# Editing a nanobody against a Crp/Fnr family regulator

The target was a Crp/Fnr family transcriptional regulator from Actinomycetes, possibly a single domain of it.

Target sequence: MLAQLSPAASTEFLALGTARVVTANTVLLHEGERSNHVLLLVNGCVKVTAAAQDGRVALLAIRVGGDLVGELGSLDDQPRSATVTTVGKVWLRVITQASFHEFLARRSDAALAISKSVATKLRWATRRRVDFSGCEVRVRLARVLVELAEGYGRTTSDGVVIGVSLTQPELAALVGAAEPTVHKALAALRHDEVLSTGYRRTTIRDYPALRAMAGVDLAS

Starting nanobody (VHH): QVQLQESGGGLVQAGGSLRLSCAASAAIFSKHIMGWYRQAPGKERAAAAAAGPGLEPAAADSVKGRFTISRDNAKNTVYLQMNSLKPEDTAVYYCAADELFGSGVDYWGQGTQVTVSS

Folding the sequences together gives this model.
């Protein structure tokens, strides 16, 4: 989101509110809470989760530096839709609703960028719903991994590194499949050397093969 | 391969002060949030303080008011002034460079030991 702003707009946004450095595994927002402040992620990674009716926790999304969390509650005054928890260290700005709304009113370019960000998040969620009804698990897993690589990946000599540690239950939640099924699909990808896993990271070693498996060929 | 160079660690008595330094290349320093992490024995590495180019610095709650991070843009150096040191501040302190809008640390220093005796 912030990378889409002009330097002047980005600088102004990064000056709002109060700076905080937050350690790993800290809850920033609790699902159902009636707070309305916004968190601007300057650097780091958070997990967005919600409780299922059976009490299990489903991973809904990953957010990284340059993005907002809690903006829906600030925009629509509804209770927090999800719990937001830090993965590692996070540097962020805590911005009151009033300051956020004033900033949007002053800067139409910032308002447009946030609208595009919300649209991107909605498209991602919609794609997951479509895939759940129409795709094999290995295809859905490949699509999730491609999207994580495009959104959060870093190109290195070893491949595209996704620097976010996901547990198998969390990845299964994103894919919309049972854990044993996702485990089997991951094992196949590792065996075929399409990806490798390590401490706190996944490396995509054959990105063209992964994209082909996902049915994605983005000529860019 | 050393992109960040720490100095200034050592042994100090409780209540004392130390100043850590971390020099970086101009290319790294101008585009990164410079920060200090620490790793106490048996614990995970945790952020202590961070300062980005043109941004208000931030410190973790556990050291707020005692540790101050500052940037010297002319020398491409970030400093951590540590005052009122306690034995629980004993750790290896790492300089780090985090790209803005990234998800992790791009570069780590080799670490410098700080030991606070009682």
């Amino acid at each position: 989101m912030l990378a889409q702003l002009s330097p002047a707009a980005s600088t102004e946004f990064l000056a709002l509110g109060t700076a905080r450095v937050v350690t790993a595994n800290t809850v920033l927002l609790h699902e159902g809470e009636r707070s309305n402040h916004v968190l601007l992620l300057v650097n780091g990674c958070v997990k967005v989760t919600a409780a299922a009716q059976d009490g299990r926790v489903a991973l809904l999304a990953i957010r990284v530096g340059g993005d907002l969390v809690g903006e829906l509650g600030s925009l629509d005054d509804q209770p927090r839709s999800a719990t937001v928890t830090t993965v590692g260290k996070v540097w962020l700005r805590v911005i009151t609703q009033a300051s956020f709304h004033e900033f949007l009113a002053r800067r139409s370019d910032a308002a447009l960028a946030i609208s595009k960000s919300v649209a991107t998040k909605l498209r991602w969620a919609t794609r997951r719903r479509v895939d759940f009804s129409g795709c094999e698990v290995r295809v859905r897993l490949a699509r999730v991994l491609v999207e994580l690589a495009e959104g959060y990946g870093r190109t290195t000599s070893d491949g595209v590194v996704i620097g976010v540690s996901l547990t198998q239950p969390e990845l299964a939640a994103l894919v919309g499949a049972a854990e044993p099924t996702v485990h089997k699909a991951l094992a196949a990808l590792r065996h075929d050397e399409v990806l490798s896993t390590g401490y706190r990271r996944t490396t995509i070693r054959d990105y063209p093969a992964l994209r082909a498996m996902a049915g994605v060929d983005l000529a860019s | 391969q050393v992109q960040l160079q720490e100095s200034g660690g050592g042994l100090v008595q409780a209540g004392g002060s130390l100043r850590l330094s971390c020099a970086a290349s101009a290319a790294i320093f101008s585009k990164h949030i410079m920060g200090w992490y620490r790793q106490a024995p048996g614990k995970e590495r945790a952020a202590a303080a961070a300062a980005g180019p043109g941004l208000e610095p931030a410190a973790a709650d556990s050291v707020k008011g005692r540790f101050t991070i500052s940037r010297d843009n002319a020398k491409n150096t970030v400093y951590l002034q540590m005052n009122s040191l306690k034995p629980e501040d004993t750790a290896v302190y790492y300089c780090a460079a985090d790209e803005l809008f990234g998800s992790g640390v791009d570069y780590w220093g080799q670490g410098t030991q700080v030991t606070v005796s009682s």

Both chains are numbered sequentially, without antibody numbering conventions. The site combined helical residues L2 and L14, strand residues including V42, N43, V64, W91 and R93, and loop residues G44, G65 and K89. The nanobody's CDR2 lay against target W91, while CDR3 formed backbone hydrogen bonds with target V42 to G44 and G65.

All structures here were modelled, and every gain, loss or lack of change is a computed estimate rather than a measurement. Each step made two nanobody edits to the reference, the best design so far, which changed only where stated.

## Step 1: I33V and S103G

I33 in CDR1 rested against target N43 and W91, and S103 in CDR3 against target V64. The pair was predicted to be strongly deleterious, leaving no reliable pose. Both edits shortened side chains, which may have weakened the packing.

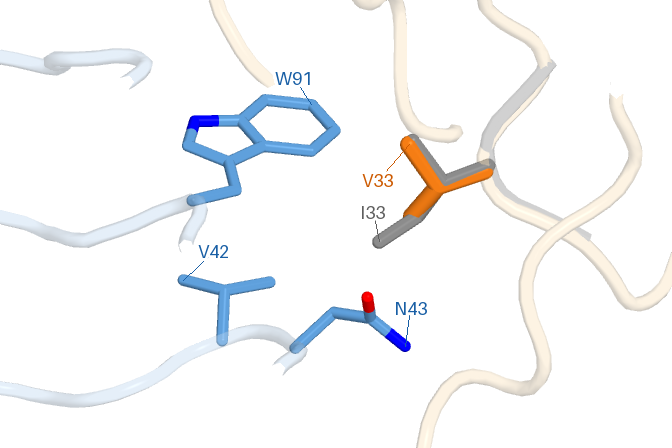
I33V overlaid on the reference pose near target V42, N43 and W91, with the old side chain gray, the new orange and the target blue. In every panel, a dashed line is a polar contact in that particular model; the discussion ignores those that don't recur across predictions.

## Step 2: H32Y and F101M

H32 in CDR1 had no persistent partner, whereas F101 in CDR3 touched target L2, L14, G65 and G66 and bonded backbone to backbone with V42. The variant was predicted to bind far worse. Without a dependable model, neither edit could be singled out.

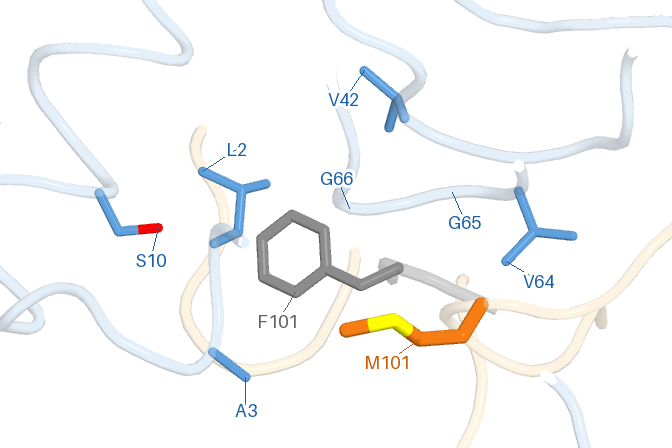
F101M among target L2, V42, G65 and G66.

## Step 3: A50L and G102S

A50 in CDR2 contacted target W91, and G102 in CDR3 made backbone hydrogen bonds with target G44 and G65. These edits were predicted to diminish binding sharply, and the pose became uncertain. So close a backbone approach may leave little room for a side chain at 102.

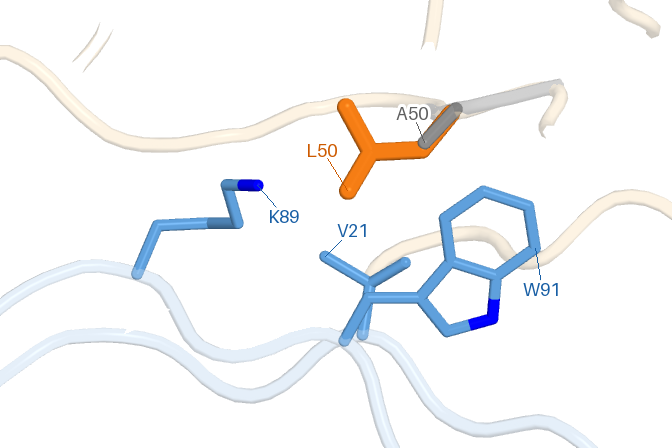
A50L overlaid on the reference pose near target V21, K89 and W91.

## Step 4: L100Y and G102Q

L100 in CDR3 only grazed target V42, while G102 bonded to target G44 and G65. Predicted binding fell steeply, with no credible complex. Losing glycine was again a plausible cause, though tyrosine could also have crowded the loop.

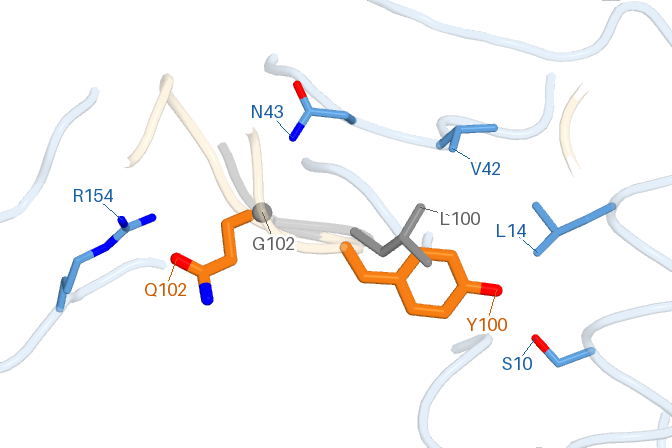
G102Q and L100Y overlaid on the reference pose near target L14, V42 and N43.

## Step 5: D98T and L100F

D98 in CDR3 touched target N43 and formed a salt bridge with K89; L100 brushed target V42. The combination was predicted to be highly deleterious and yielded no trustworthy pose. Threonine could not supply the charge that paired with lysine, which may have contributed.

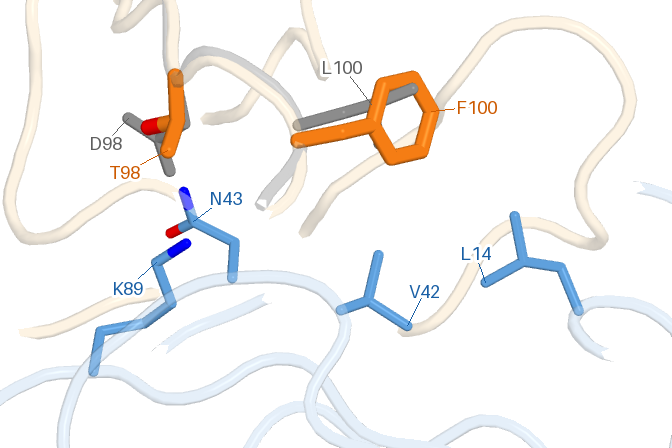
D98T and L100F overlaid on the reference pose near target V42, N43 and K89.

## Step 6: E56I and D98V

E56 in CDR2 and D98 formed salt bridges with target R93 and K89, respectively. This design was predicted to bind much worse and could not be placed reliably. Replacing both acids with hydrocarbons presumably deprived two positive target residues of their partners.

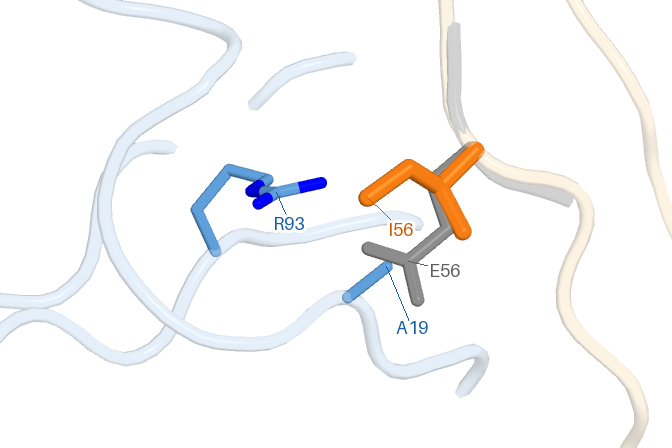
E56I overlaid on the reference pose near target A19 and R93.

## Step 7: G52V and F101S

G52 in CDR2 skimmed target W91, and F101 lay against target L2 and L14. A large loss of binding was predicted, with the pose unresolved. Serine was probably too small and polar for the leucine patch, although valine might also have disturbed CDR2.

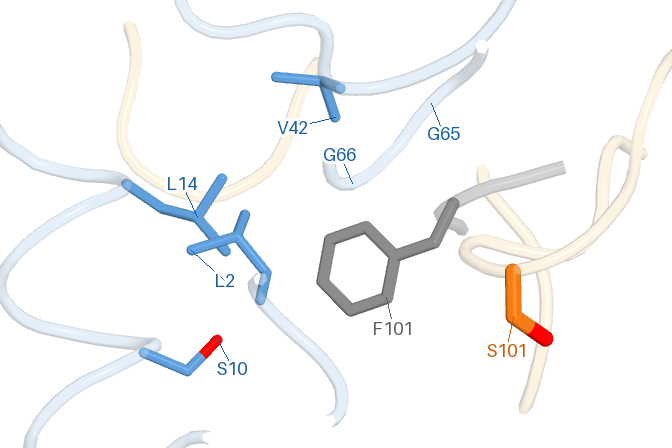
F101S overlaid on the reference pose near target L2, L14 and V42.

## Step 8: E99R and S103F

E99 in CDR3 made a backbone hydrogen bond to target N43, and S103 touched target V64. The pair was predicted to boost binding and became the reference.

F103 reached target G44, C45, V64, G163 and V164. R99 kept the N43 bond but placed a positive charge near target R154. The broader packing of phenylalanine seemed the likelier benefit, though the edits were not separated.

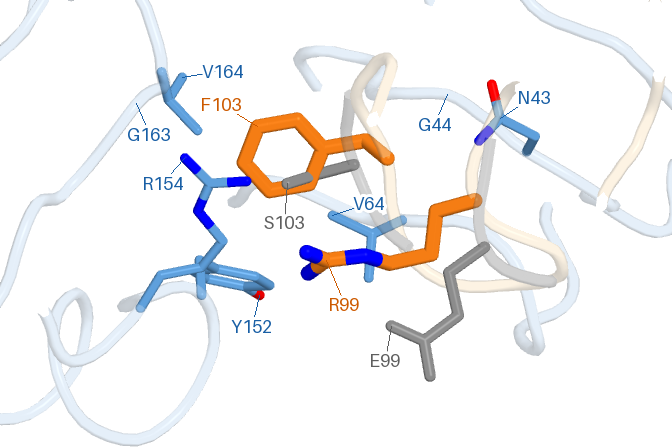
S103F and E99R near target N43, V64, R154, G163 and V164.

## Step 9: I33N and F103L

I33 contacted target W91, while F103 covered the pocket around target C45, V64 and V164. The edits were predicted to be severely deleterious, and no convincing pose emerged. Asparagine may have suited the tryptophan poorly, and leucine lacked the ring's broad, flat surface.

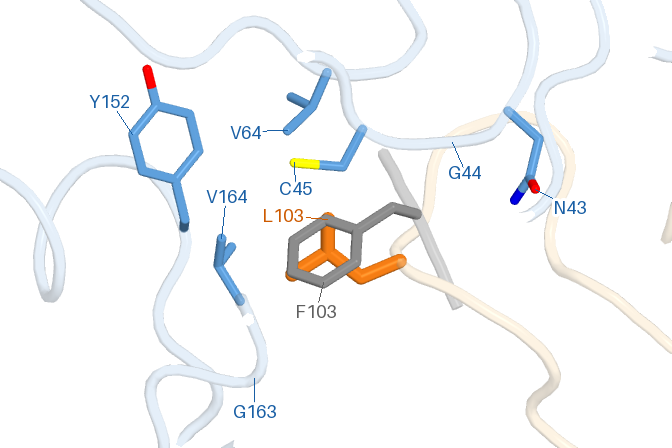
F103L overlaid on the reference pose near target C45, V64, Y152 and V164.

## Step 10: A50F and F101M

A50 touched only target W91; F101 contacted target L2, L14, V42 and G66. The variant was predicted to bind better, and both edits were carried forward.

F50 spanned target V21, K89 and W91, plausibly filling space that alanine left empty. M101 retained L2, L14, G66 and the V42 backbone bond, while a salt bridge between framework E44 and target R200 disappeared. Methionine was therefore acceptable here, suggesting that step 2 reflected H32Y or the different background.

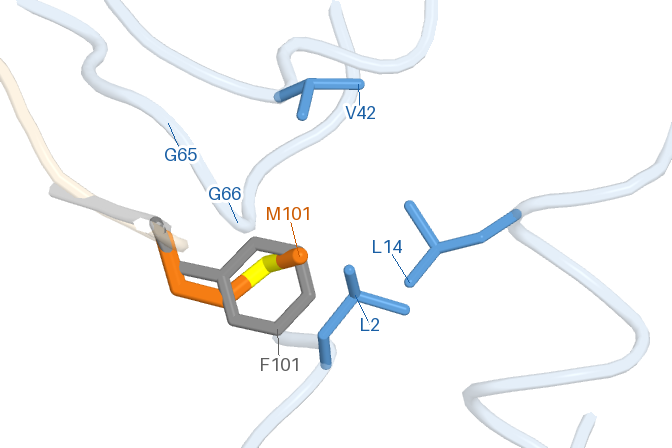
F101M among target L2, L14, V42 and G66.

## Step 11: D98E and F103Y

D98 paired with target K89, and F103 contacted target G44, C45, V64, Y152, G163 and V164. The edits were predicted to be beneficial, giving a new reference.

E98 preserved the salt bridge. Y103 kept the packing and added hydrogen bonds to the backbone of target Y152 and G163, plus a backbone-mediated bond with R154. The hydroxyl probably helped by satisfying polar groups at the pocket's edge, although glutamate may have shared the credit.

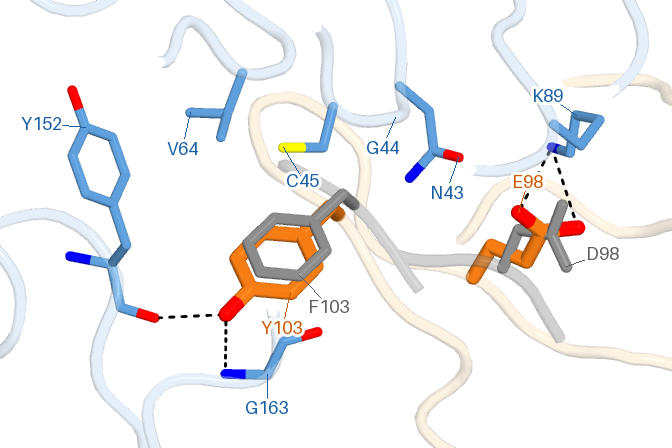
F103Y and D98E near target V64, K89, Y152 and G163.

## Step 12: F50L and G102N

F50 lay against target V21, K89 and W91, and G102 bonded to target G44 and G65. Together the edits were predicted to diminish binding greatly.

L50 kept all three partners. N102 retained the G44 bond and gained one to N43 but lost G65, and Y103 lost its bond to target R154. This again suggested a need for glycine, though the smaller leucine may also have mattered.

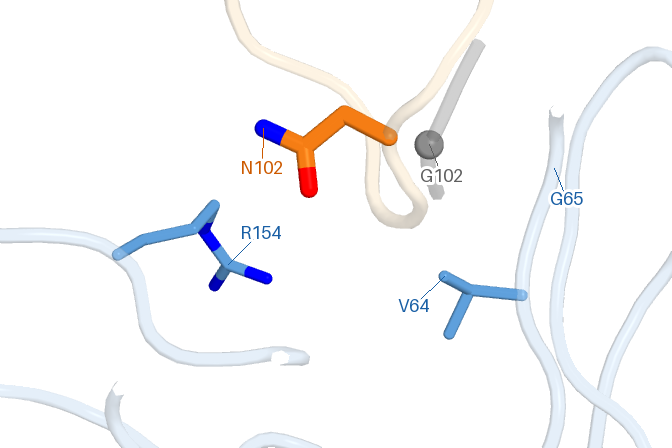
G102N near target V64, G65 and R154.

## Step 13: L55Y and L100I

L55 in CDR2 contacted target L14 and W91, while L100 scarcely reached target V42. The design was predicted to bind far worse.

Y55 touched target A19, V42, W91 and R93 and bonded to the L92 backbone, and I100 met L14 and V42. However, E56 lost its salt bridge with target R93, and F50 lost target K89. The new contacts apparently came at the expense of more useful ones.

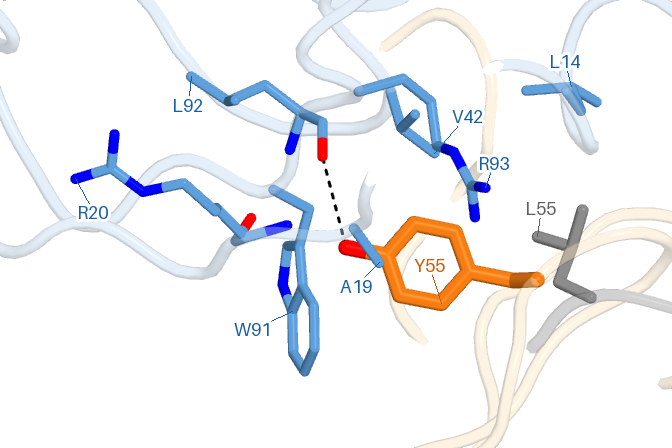
L55Y near target L14, A19, W91, L92 and R93.

## Step 14: I33L and M101F

I33 touched target N43 and W91, and M101 touched target L2 and G66. The pair was predicted to be deleterious.

L33 kept both partners, while F101 exchanged G66 for L14 and V42 and retained its backbone bond. These modest shifts did not explain the decline.

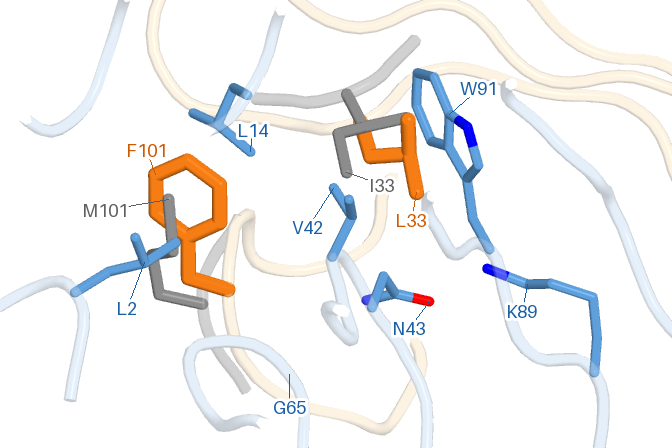
M101F and I33L near target L2, L14, N43 and W91.

## Step 15: R99W and Y103F

R99 bonded to target N43 and lay against R154; Y103 hydrogen-bonded to target Y152 and G163. Binding was predicted to diminish drastically, and the pose was uncertain. Because earlier references had accommodated F103, bulky tryptophan was the stronger suspect.

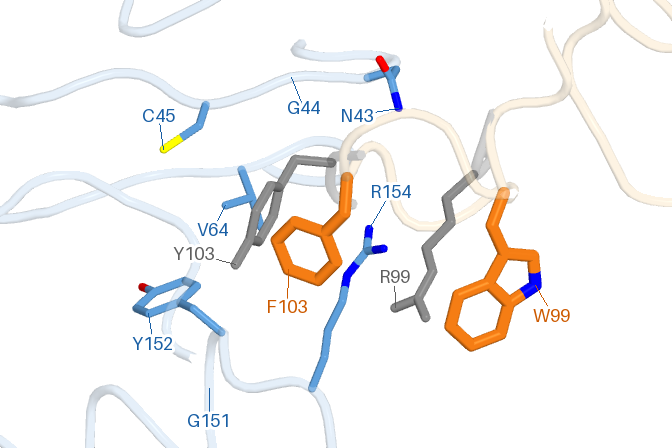
Y103F and R99W overlaid on the reference pose near target N43, Y152 and R154.

## Step 16: R99Q and G104D

R99 bonded to target N43 and sat beside R154, while G104 in CDR3 lightly touched both. The edits were predicted to be neutral and were not retained.

Q99 kept the N43 bond without the charge repulsion, and D104 formed a salt bridge with R154. Y103 lost its own R154 bond, perhaps offsetting these gains.

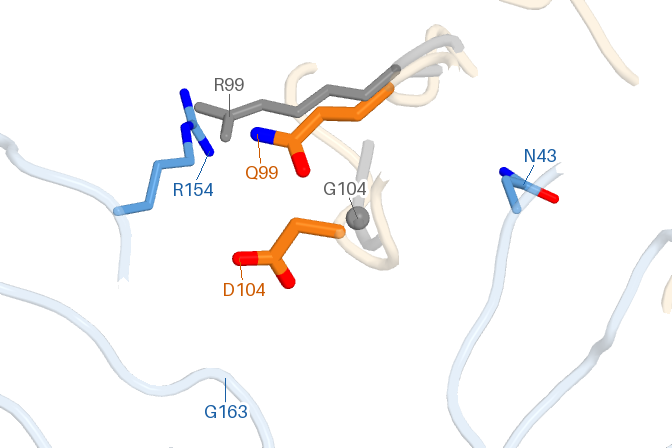
R99Q and G104D near target N43, R154 and G163.

## Step 17: I33Y and R99Y

I33 rested on target N43 and W91, and R99 met target N43 and R154. The variant was predicted to bind much worse, without a dependable pose. Rings at either position may have crowded the approach to N43.

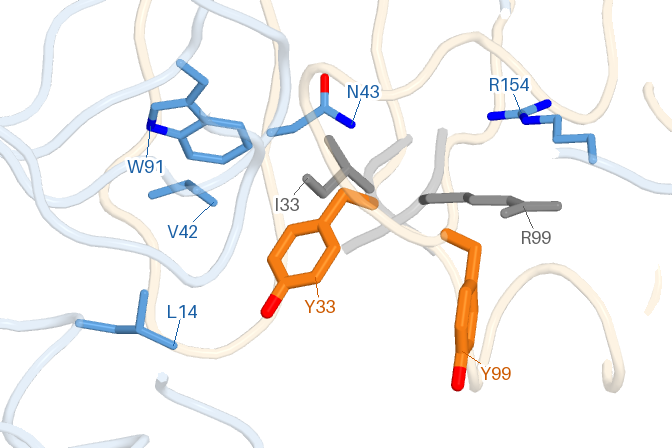
R99Y and I33Y overlaid on the reference pose near target N43, W91 and R154.

## Step 18: M101F and Y103S

M101 contacted target L2 and G66, while Y103 filled the pocket between target V64 and Y152. These edits were predicted to diminish binding.

F101 added contacts with target L14 and V42, but S103 touched only G44 and lost tyrosine's hydrogen bonds. The emptied pocket was the likely cost, although F101 had also accompanied the decline in step 14.

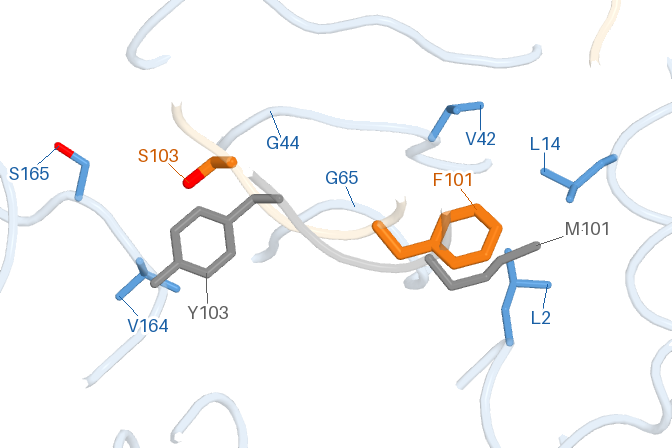
Y103S and M101F near target L2, L14, G44 and V164.

## The resulting design

The best design came from step 11 and carried A50F, D98E, E99R, F101M and S103Y. It was predicted to bind far better than the starting nanobody, with a confidently modelled interface.

Final sequence: QVQLQESGGGLVQAGGSLRLSCAASAAIFSKHIMGWYRQAPGKERAAAAFAGPGLEPAAADSVKGRFTISRDNAKNTVYLQMNSLKPEDTAVYYCAAERLMGYGVDYWGQGTQVTVSS

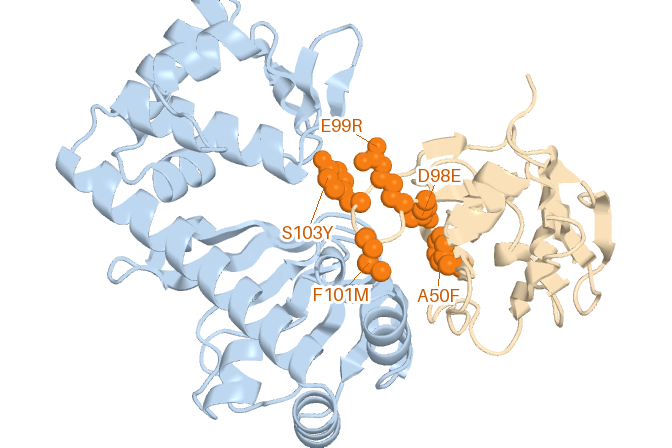
The final complex, with the target pale blue, the nanobody pale orange and side chains differing from the start as orange spheres.

## What the target wants from a binder

Because edits came in pairs, individual preferences remain inferences. In CDR3, the predictions favor an aromatic residue at 103, preferably tyrosine, to fill the pocket at target V64 and bond to Y152 and G163. They favor glycine at 102, against the backbone of target G44 and G65, and a sizeable hydrophobic residue at 101 beside target L2, with methionine preferred in the final background.

Around target W91, they favor nonpolar packing from I33, F50 and L55, flanked by acids at 56 and 98 that pair with target R93 and K89. Position 99 bonded through its backbone and accepted glutamate, arginine or glutamine.

The predictions argue against any side chain at 102, shrinking 103, removing either flanking acid, or placing rings at 99 or 100. Replacements of I33, L55 and L100 appeared only in designs predicted to bind worse, even where they added contacts.